Nanobody design against a Bacillota L,D-transpeptidase

Target sequence: MTEEELQPGDATSHANPGTGALETVETEPEDSEDAQPDVPSTGLDAGGFEDLWIEVDVTEQLVRIMGGDQVIKEMIASTGKQGHETPLGTFEIQNRGEWFFSEKYQQGAKYWVSFRDWGLYLFHSVVMDRDGNVIQEEAEKLGQPASHGCVRLSIEDAKWIYDNVPEKTKVVIHK

Starting nanobody sequence: DVQLQASGGGSVQAGGSLRLSCVASQNISPDDLMGWYRQVPGSQRERVALINDSLPVYAGSVEGRFTISRDNAKNSIYLQMNNLKPEDSAVYYCRAAVGRIYWGQGTQVTVSS

This is the structural model for those sequences.
Amino acid sequence: MTEEELQPGDATSHANPGTGALETVETEPEDSEDAQPDVPSTGLDAGGFEDLWIEVDVTEQLVRIMGGDQVIKEMIASTGKQGHETPLGTFEIQNRGEWFFSEKYQQGAKYWVSFRDWGLYLFHSVVMDRDGNVIQEEAEKLGQPASHGCVRLSIEDAKWIYDNVPEKTKVVIHK
Amino acid sequence: DVQLQASGGGSVQAGGSLRLSCVASQNISPDDLMGWYRQVPGSQRERVALINDSLPVYAGSVEGRFTISRDNAKNSIYLQMNNLKPEDSAVYYCRAAVGRIYWGQGTQVTVSS
């Protein structure tokens, strides 16, 4: 669903009712723990991700991965076009998935990561056809507002966020 | 800390060409964005071109006339500016985003009609 219409990630909130409908419940008592973010911690310098947050600069069409005040990584982006603006404000990372495809728009994307409304507003790759081939005309717009509200990134940058930025990480979107 | 040294500015007549160079004081990963901004006195700096290991992006006013390129072995980026117009006159600044945003000192480009 490239147009942010919903739903790739309906949420995990219903399928596994906890009691081990399948096999989850008896594992050990992980204290909730910190199990949370191992991927960023396997980064060699886990301390380099202290105070991790994402800045989306709609004016510059850039996404910055921030550690406190430091710019860890800066990514070229395309946010929503006129009339379909990416929402401004402060949000946090939610659910994610490896792939989705919208039959309505005949476009899909890889490595989507939601920051608002559980699958409605996403970071994701440049858009692709049903077979996963990049749609060149859309990819050439990267760096300009072009989406229906989501934040498009190169495939490598979308994957970086998918792999490294944990749920609940703050996202600040501003002009 | 990264220091950026820009050069290649000058005066040319409309229709002419110039090539700007920017060398960084240390190796910068191909993934890190570098690029060029420009500023006319009294205005804010505006993006001209950015490059990393993906496709470069350009401001609409320069697309088709300017080409940014990168030589990682020399820690340098370049801006080839063809078919220059008087409205391209500005101070051009090299920029890199590596831990922080760094700016070079700027190089003046003046295009006469």
């Amino acid at each position: 669903m490239t147009e942010e219409e919903l739903q790739p990630g309906d949420a995990t909130s219903h399928a596994n009712p906890g009691t081990g409908a399948l096999e989850t419940v008896e594992t050990e008592p992980e204290d909730s723990e910190d199990a949370q973010p191992d991927v960023p911690s396997t980064g060699l310098d886990a301390g380099g991700f202290e105070d991790l947050w994402i800045e989306v600069d709609v004016t510059e069409q850039l996404v910055r991965i921030m550690g406190g005040d430091q710019v860890i990584k800066e990514m070229i982006a395309s946010t929503g076009k006129q009339g379909h603006e990416t929402p401004l404000g402060t949000f946090e990372i939610q659910n994610r998935g490896e792939w989705f495809f919208s039959e309505k728009y005949q476009q899909g994307a890889k490595y989507w990561v939601s920051f608002r409304d559980w699958g409605l507003y996403l970071f994701h790759s440049v858009v692709m056809d049903r077979d996963g081939n990049v749609i060149q005309e859309e990819a050439e717009k990267l760096g300009q507002p072009a989406s229906h509200g989501c934040v498009r990134l190169s495939i490598e940058d979308a994957k970086w966020i998918y792999d490294n930025v944990p749920e609940k990480t703050k996202v600040v979107i501003h002009k | 800390d990264v220091q950026l040294q820009a050069s290649g500015g000058g005066s040319v007549q409309a229709g002419g060409s110039l090539r700007l160079s920017c060398v960084a004081s240390q190796n910068i990963s191909p993934d890190d964005l570098m690029g060029w901004y420009r500023q006319v006195p009294g205005s804010q700096r505006e993006r001209v071109a950015l490059i990393n290991d993906s496709l470069p992006v350009y401001a609409g006013s320069v697309e088709g006339r300017f080409t940014i390129s990168r030589d990682n072995a020399k820690n340098s980026i370049y801006l080839q500016m063809n078919n220059l117009k008087p409205e391209d006159s500005a101070v051009y600044y090299c920029r890199a985003a590596v831990g922080r945003i760094y700016w070079g000192q700027g190089t003046q480009v003046t295009v006469s009609s």

The site on this L,D-transpeptidase consists mostly of strands and neighboring loops, where nonpolar L62, V71, I76 and L142 lie among charged E60, R64, K73 and E74. All structures here are computed models, and all outcomes are predictions rather than measurements. Numbering is sequential along each chain and follows no antibody scheme.

In the starting nanobody, L33 in CDR1 rests against target E74 and I76, and V57 in CDR2 against target I76 and L142. Framework Y37 hydrogen-bonds to target E60, and framework R47 to the backbone of target E60 and G143. In CDR3, R95 forms a salt bridge with target E74 while lying near the like charge of target R64, A97 touches the same glutamate, and G99 makes a backbone-to-backbone hydrogen bond with target V71. Each round edits the parent sequence, meaning the best nanobody so far.

Round 1 combines A97→N and G99→Y in CDR3. Calculations indicate that the pair disfavors complex formation, so it is dropped. The variant cannot be placed reliably, leaving its contacts unknown. A polar amide may fit poorly where alanine met target E74, or tyrosine may disturb the backbone bond to target V71, but the two effects cannot be separated.

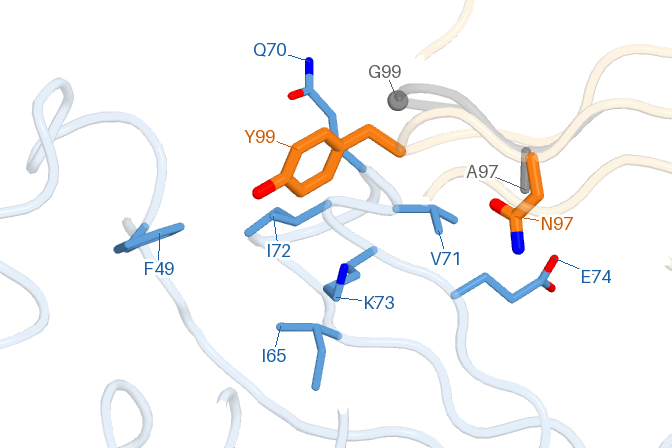
A97→N and G99→Y are overlaid on the parent pose near target Q70, V71, K73 and E74, with old side chains gray, new ones orange and target residues blue. Only one of the repeated predictions is pictured each time, with dashes for its possible hydrogen bonds; a bond that most other predictions lack is treated as absent in the text.

Round 2 makes L33→R in CDR1. Predicted recognition of the target is far poorer than in the parent sequence, and leucine stays. No dependable pose emerges. Leucine lay against target E74 and I76, so the likely lesson is that this spot needs compact nonpolar contact, even with an acid nearby to attract arginine.

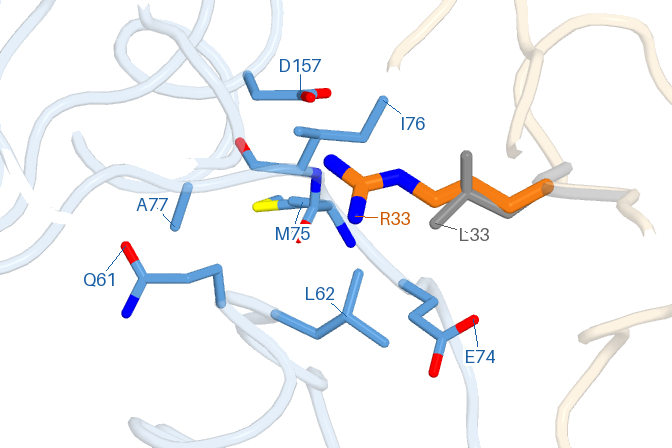
L33→R is overlaid on the parent pose near target L62, E74, M75 and I76.

Round 3 makes S54→T in CDR2. With this edit, the complex is expected to be about as stable as before, and the parent sequence stands. Serine only grazed target S154. The pose shifts and threonine finds no lasting partner, suggesting that the original contact contributes little.

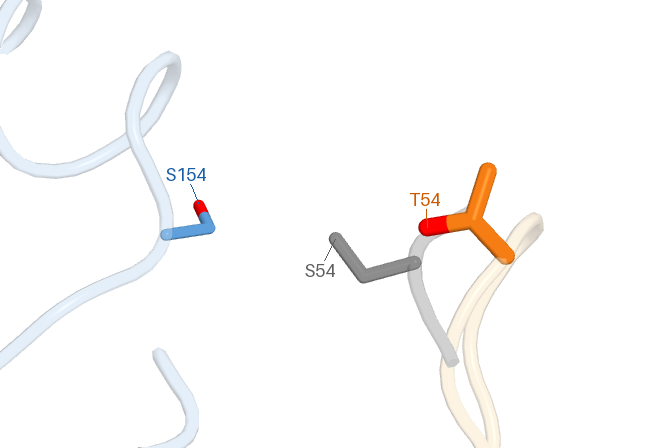
S54→T is shown with target S154.

Round 4 makes G99→F in CDR3. The modeled interaction is roughly preserved, and the edit is not adopted. Phenylalanine keeps the hydrogen bond to target V71, which needs only backbone atoms. An aromatic ring can evidently fit here, which casts some suspicion on A97→N in round 1.

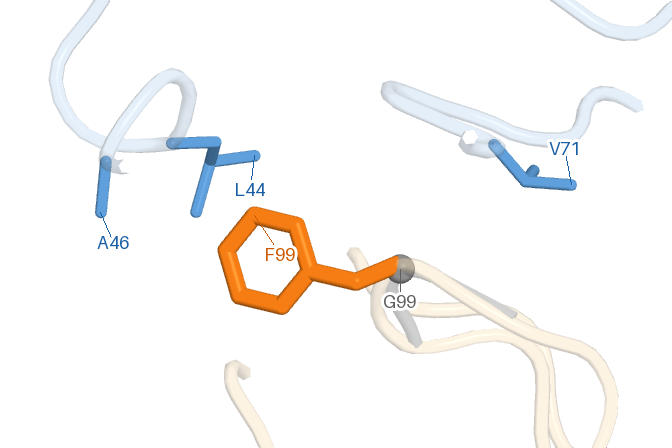
G99→F is shown with target L44, A46 and V71.

Round 5 pairs L50→A with S54→E in CDR2. Interaction with the target is predicted to be essentially unaffected, and neither edit is kept. Position 50 trades a faint touch on target L62 for one on I76. The new glutamate hydrogen-bonds to target S154 and leans on E156, but repulsion from target E156 and D157 may cancel the benefit.

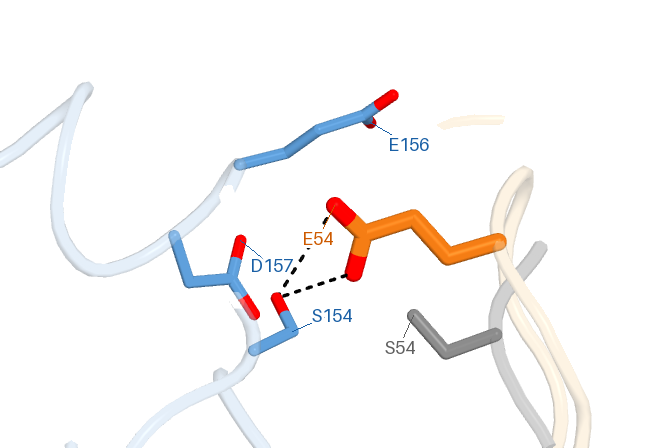
S54→E is shown with target S154, E156 and D157.

Round 6 combines L33→I in CDR1 with A97→V in CDR3. The predicted consequence is greatly strengthened binding, and this variant becomes the parent sequence. In a shifted pose, I33 retains target E74 and I76 and adds M75, while V97 reaches target V71 as well as E74. Both side chains are nonpolar and branch close to the backbone, which plausibly gives a snug fit against the strands. Neither edit can be credited alone.

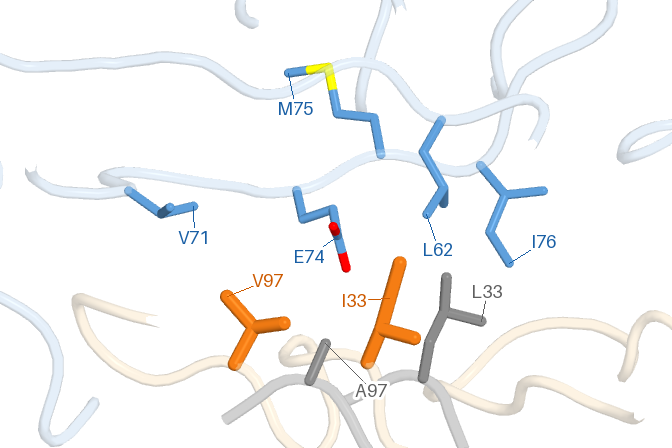
L33→I and A97→V are shown with target L62, V71, E74, M75 and I76.

Round 7 makes V97→Y in CDR3. Calculations indicate that it strongly disfavors complex formation, so valine stays. The model finds no convincing placement for the variant. Tyrosine is probably too large for the space valine occupies against target V71 and E74.

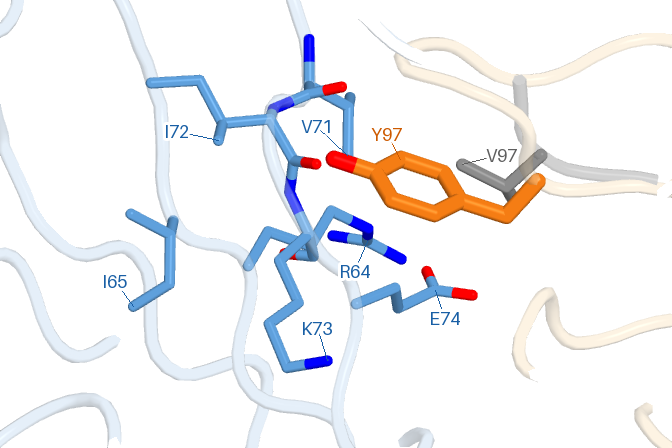
V97→Y is overlaid on the parent pose near target R64, V71, K73 and E74.

Round 8 pairs D31→N in CDR1 with L50→F in CDR2. Modeled recognition is far poorer than in the parent sequence, and both are discarded. Binder D31 had no stable partner, whereas L50 now lay against target L62. Crowding by the larger ring is a reasonable guess, but the variant's pose is too uncertain to confirm it.

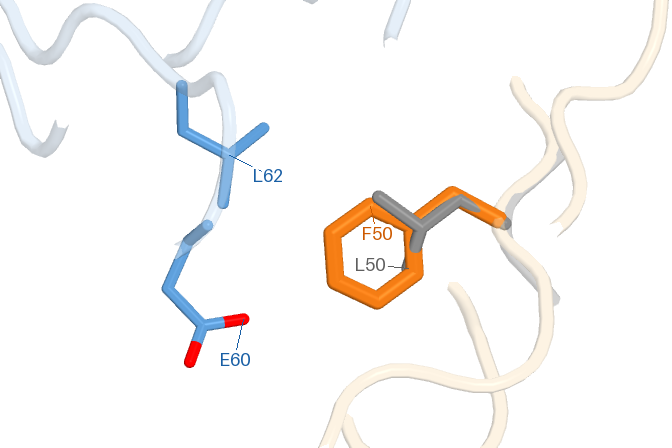
L50→F is shown with target E60 and L62.

Round 9 makes P56→A in CDR2. With this edit, the complex is expected to be more stable, and alanine is carried forward. Neither residue holds a contact with the target. However, neighboring binder L55 settles onto target I76, while binder V97 loses touch with target E74. Removing proline's backbone constraint may let the loop present its leucine better.

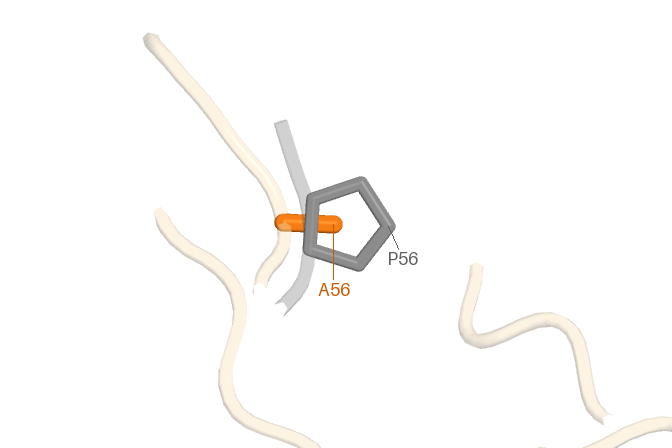
P56→A is shown with no target residue close enough to draw.

Round 10 combines D32→N in CDR1 with N52→H in CDR2. The computed interaction is strengthened, and both edits join the parent sequence. Position 32 still has no steady partner, and H52 only brushes target K73, E74, I76 and D157, where asparagine made no lasting contact. Elsewhere, binder D31 gains a salt bridge to target K73, and binder V97 regains target E74. The benefit may therefore be indirect, through loop positioning.

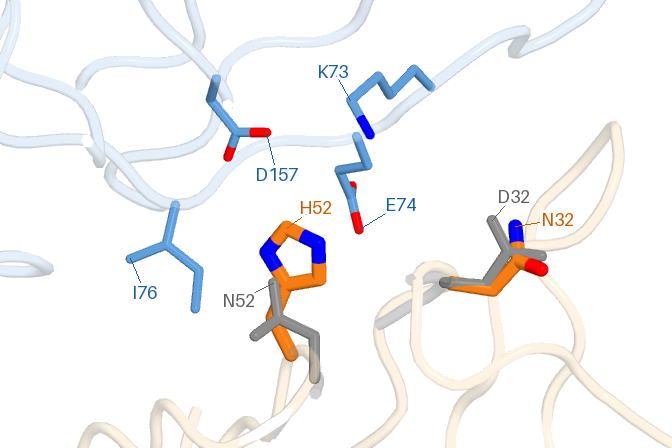
D32→N and N52→H are shown with target K73, E74, I76 and D157, with the old binder overlaid on the new pose.

Round 11 pairs V57→F in CDR2 with V97→T in CDR3. Interaction with the target is predicted to be strongly disfavored, and both valines stay. F57 keeps target I76 and adds L142, while T97 keeps target V71 and E74 and adds a hydrogen bond to the latter. These contacts do not explain the loss. Burying a hydroxyl or accommodating a ring may cost more than it returns.

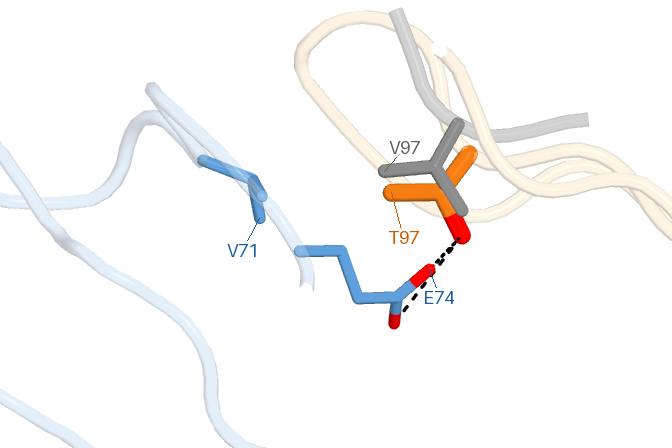
V97→T is shown with target V71 and E74.

Round 12 combines D31→T in CDR1 with L55→D in CDR2. The predicted consequence is much weaker binding, so the parent sequence stands. T31 gives up the salt bridge to target K73, and D55 loses leucine's nonpolar contact with target I76. Neither finds a new partner, and either loss could account for the decline.

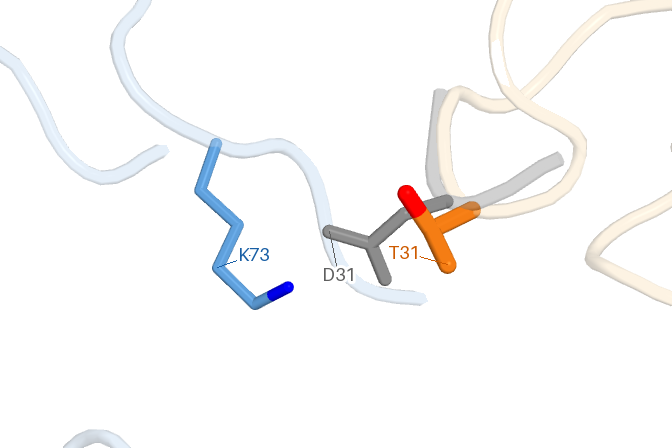
D31→T is shown with target K73.

Round 13 pairs L55→H in CDR2 with R95→I in CDR3. Calculations indicate that the pair strongly disfavors complex formation, and it is dropped. There is no trustworthy pose to inspect. Isoleucine would remove the repulsion from target R64 but cannot form the salt bridge to target E74, and histidine is a more polar partner for target I76. Either sacrifice may outweigh that relief.

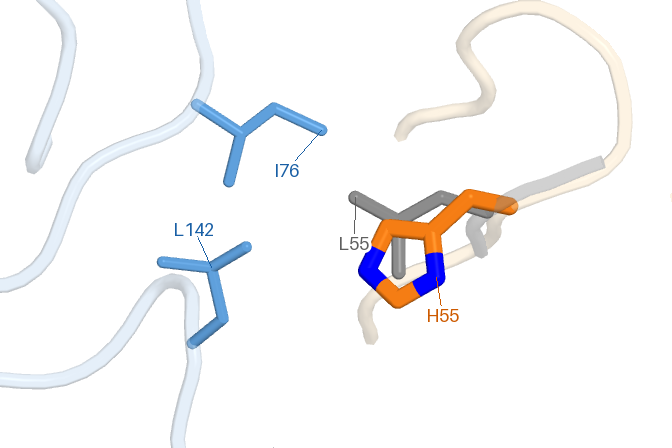
L55→H is overlaid on the parent pose near target I76 and L142.

Round 14 combines I33→K in CDR1 with G99→W in CDR3. Predicted recognition is far poorer, and neither edit is kept. The binding geometry is unresolved. Lysine puts a charge where isoleucine covered target E74, M75 and I76, echoing round 2 and making it the likelier cause, although tryptophan could also disrupt the backbone bond to target V71.

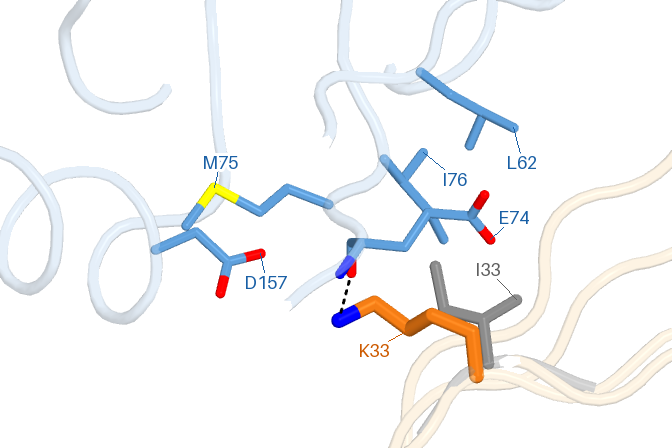
I33→K is shown with target L62, E74, M75, I76 and D157.

Round 15 pairs D53→N with S54→T in CDR2. With these edits, the complex is expected to be more stable, and both are kept. Neither new residue steadily touches the target, but N53 removes a negative charge near target E156, and binder L50 regains contact with target L62. Since S54→T alone was neutral in an earlier background, reduced repulsion is the more plausible explanation.

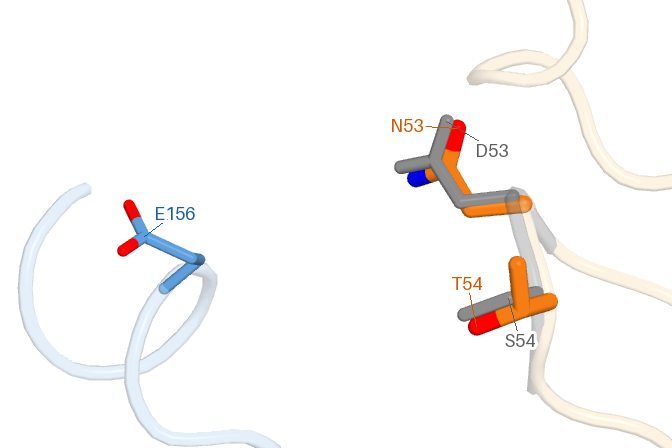
D53→N and S54→T are shown with target E156.

The best design carries D32→N, L33→I, N52→H, D53→N, S54→T, P56→A and A97→V, and is predicted to bind far better than the starting nanobody, with a confidently modeled interface.

Final sequence: DVQLQASGGGSVQAGGSLRLSCVASQNISPDNIMGWYRQVPGSQRERVALIHNTLAVYAGSVEGRFTISRDNAKNSIYLQMNNLKPEDSAVYYCRAVVGRIYWGQGTQVTVSS

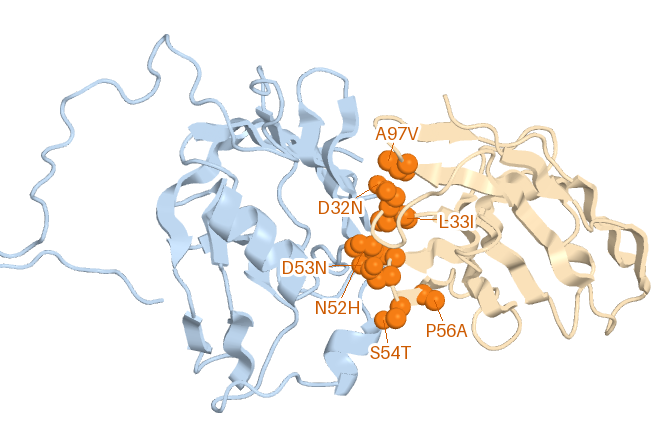
The final complex is shown with the target pale blue, the binder pale orange and side chains that differ from the start as orange spheres.

The predictions favor a binder with compact, branched nonpolar side chains at 33 and 97, covering target V71 and E74 through I76. Aliphatic residues extend this surface, with binder L50 on target L62 and binder L55 and V57 on target I76. Around them, the favored design has salt bridges from binder D31 to target K73 and binder R95 to target E74, plus the backbone bond from position 99 to target V71. The hydrogen bonds of framework Y37 and R47 persist, though no edit tests them.

The models also prefer alanine to proline at binder 56 and, apparently, a neutral residue at 53 near target E156. They argue against positive charge at binder 33 and a large ring at 97. On the less certain evidence of paired edits, they also discourage polar residues at 55 and 97, aromatic rings at 50 and 57, and giving up either salt bridge.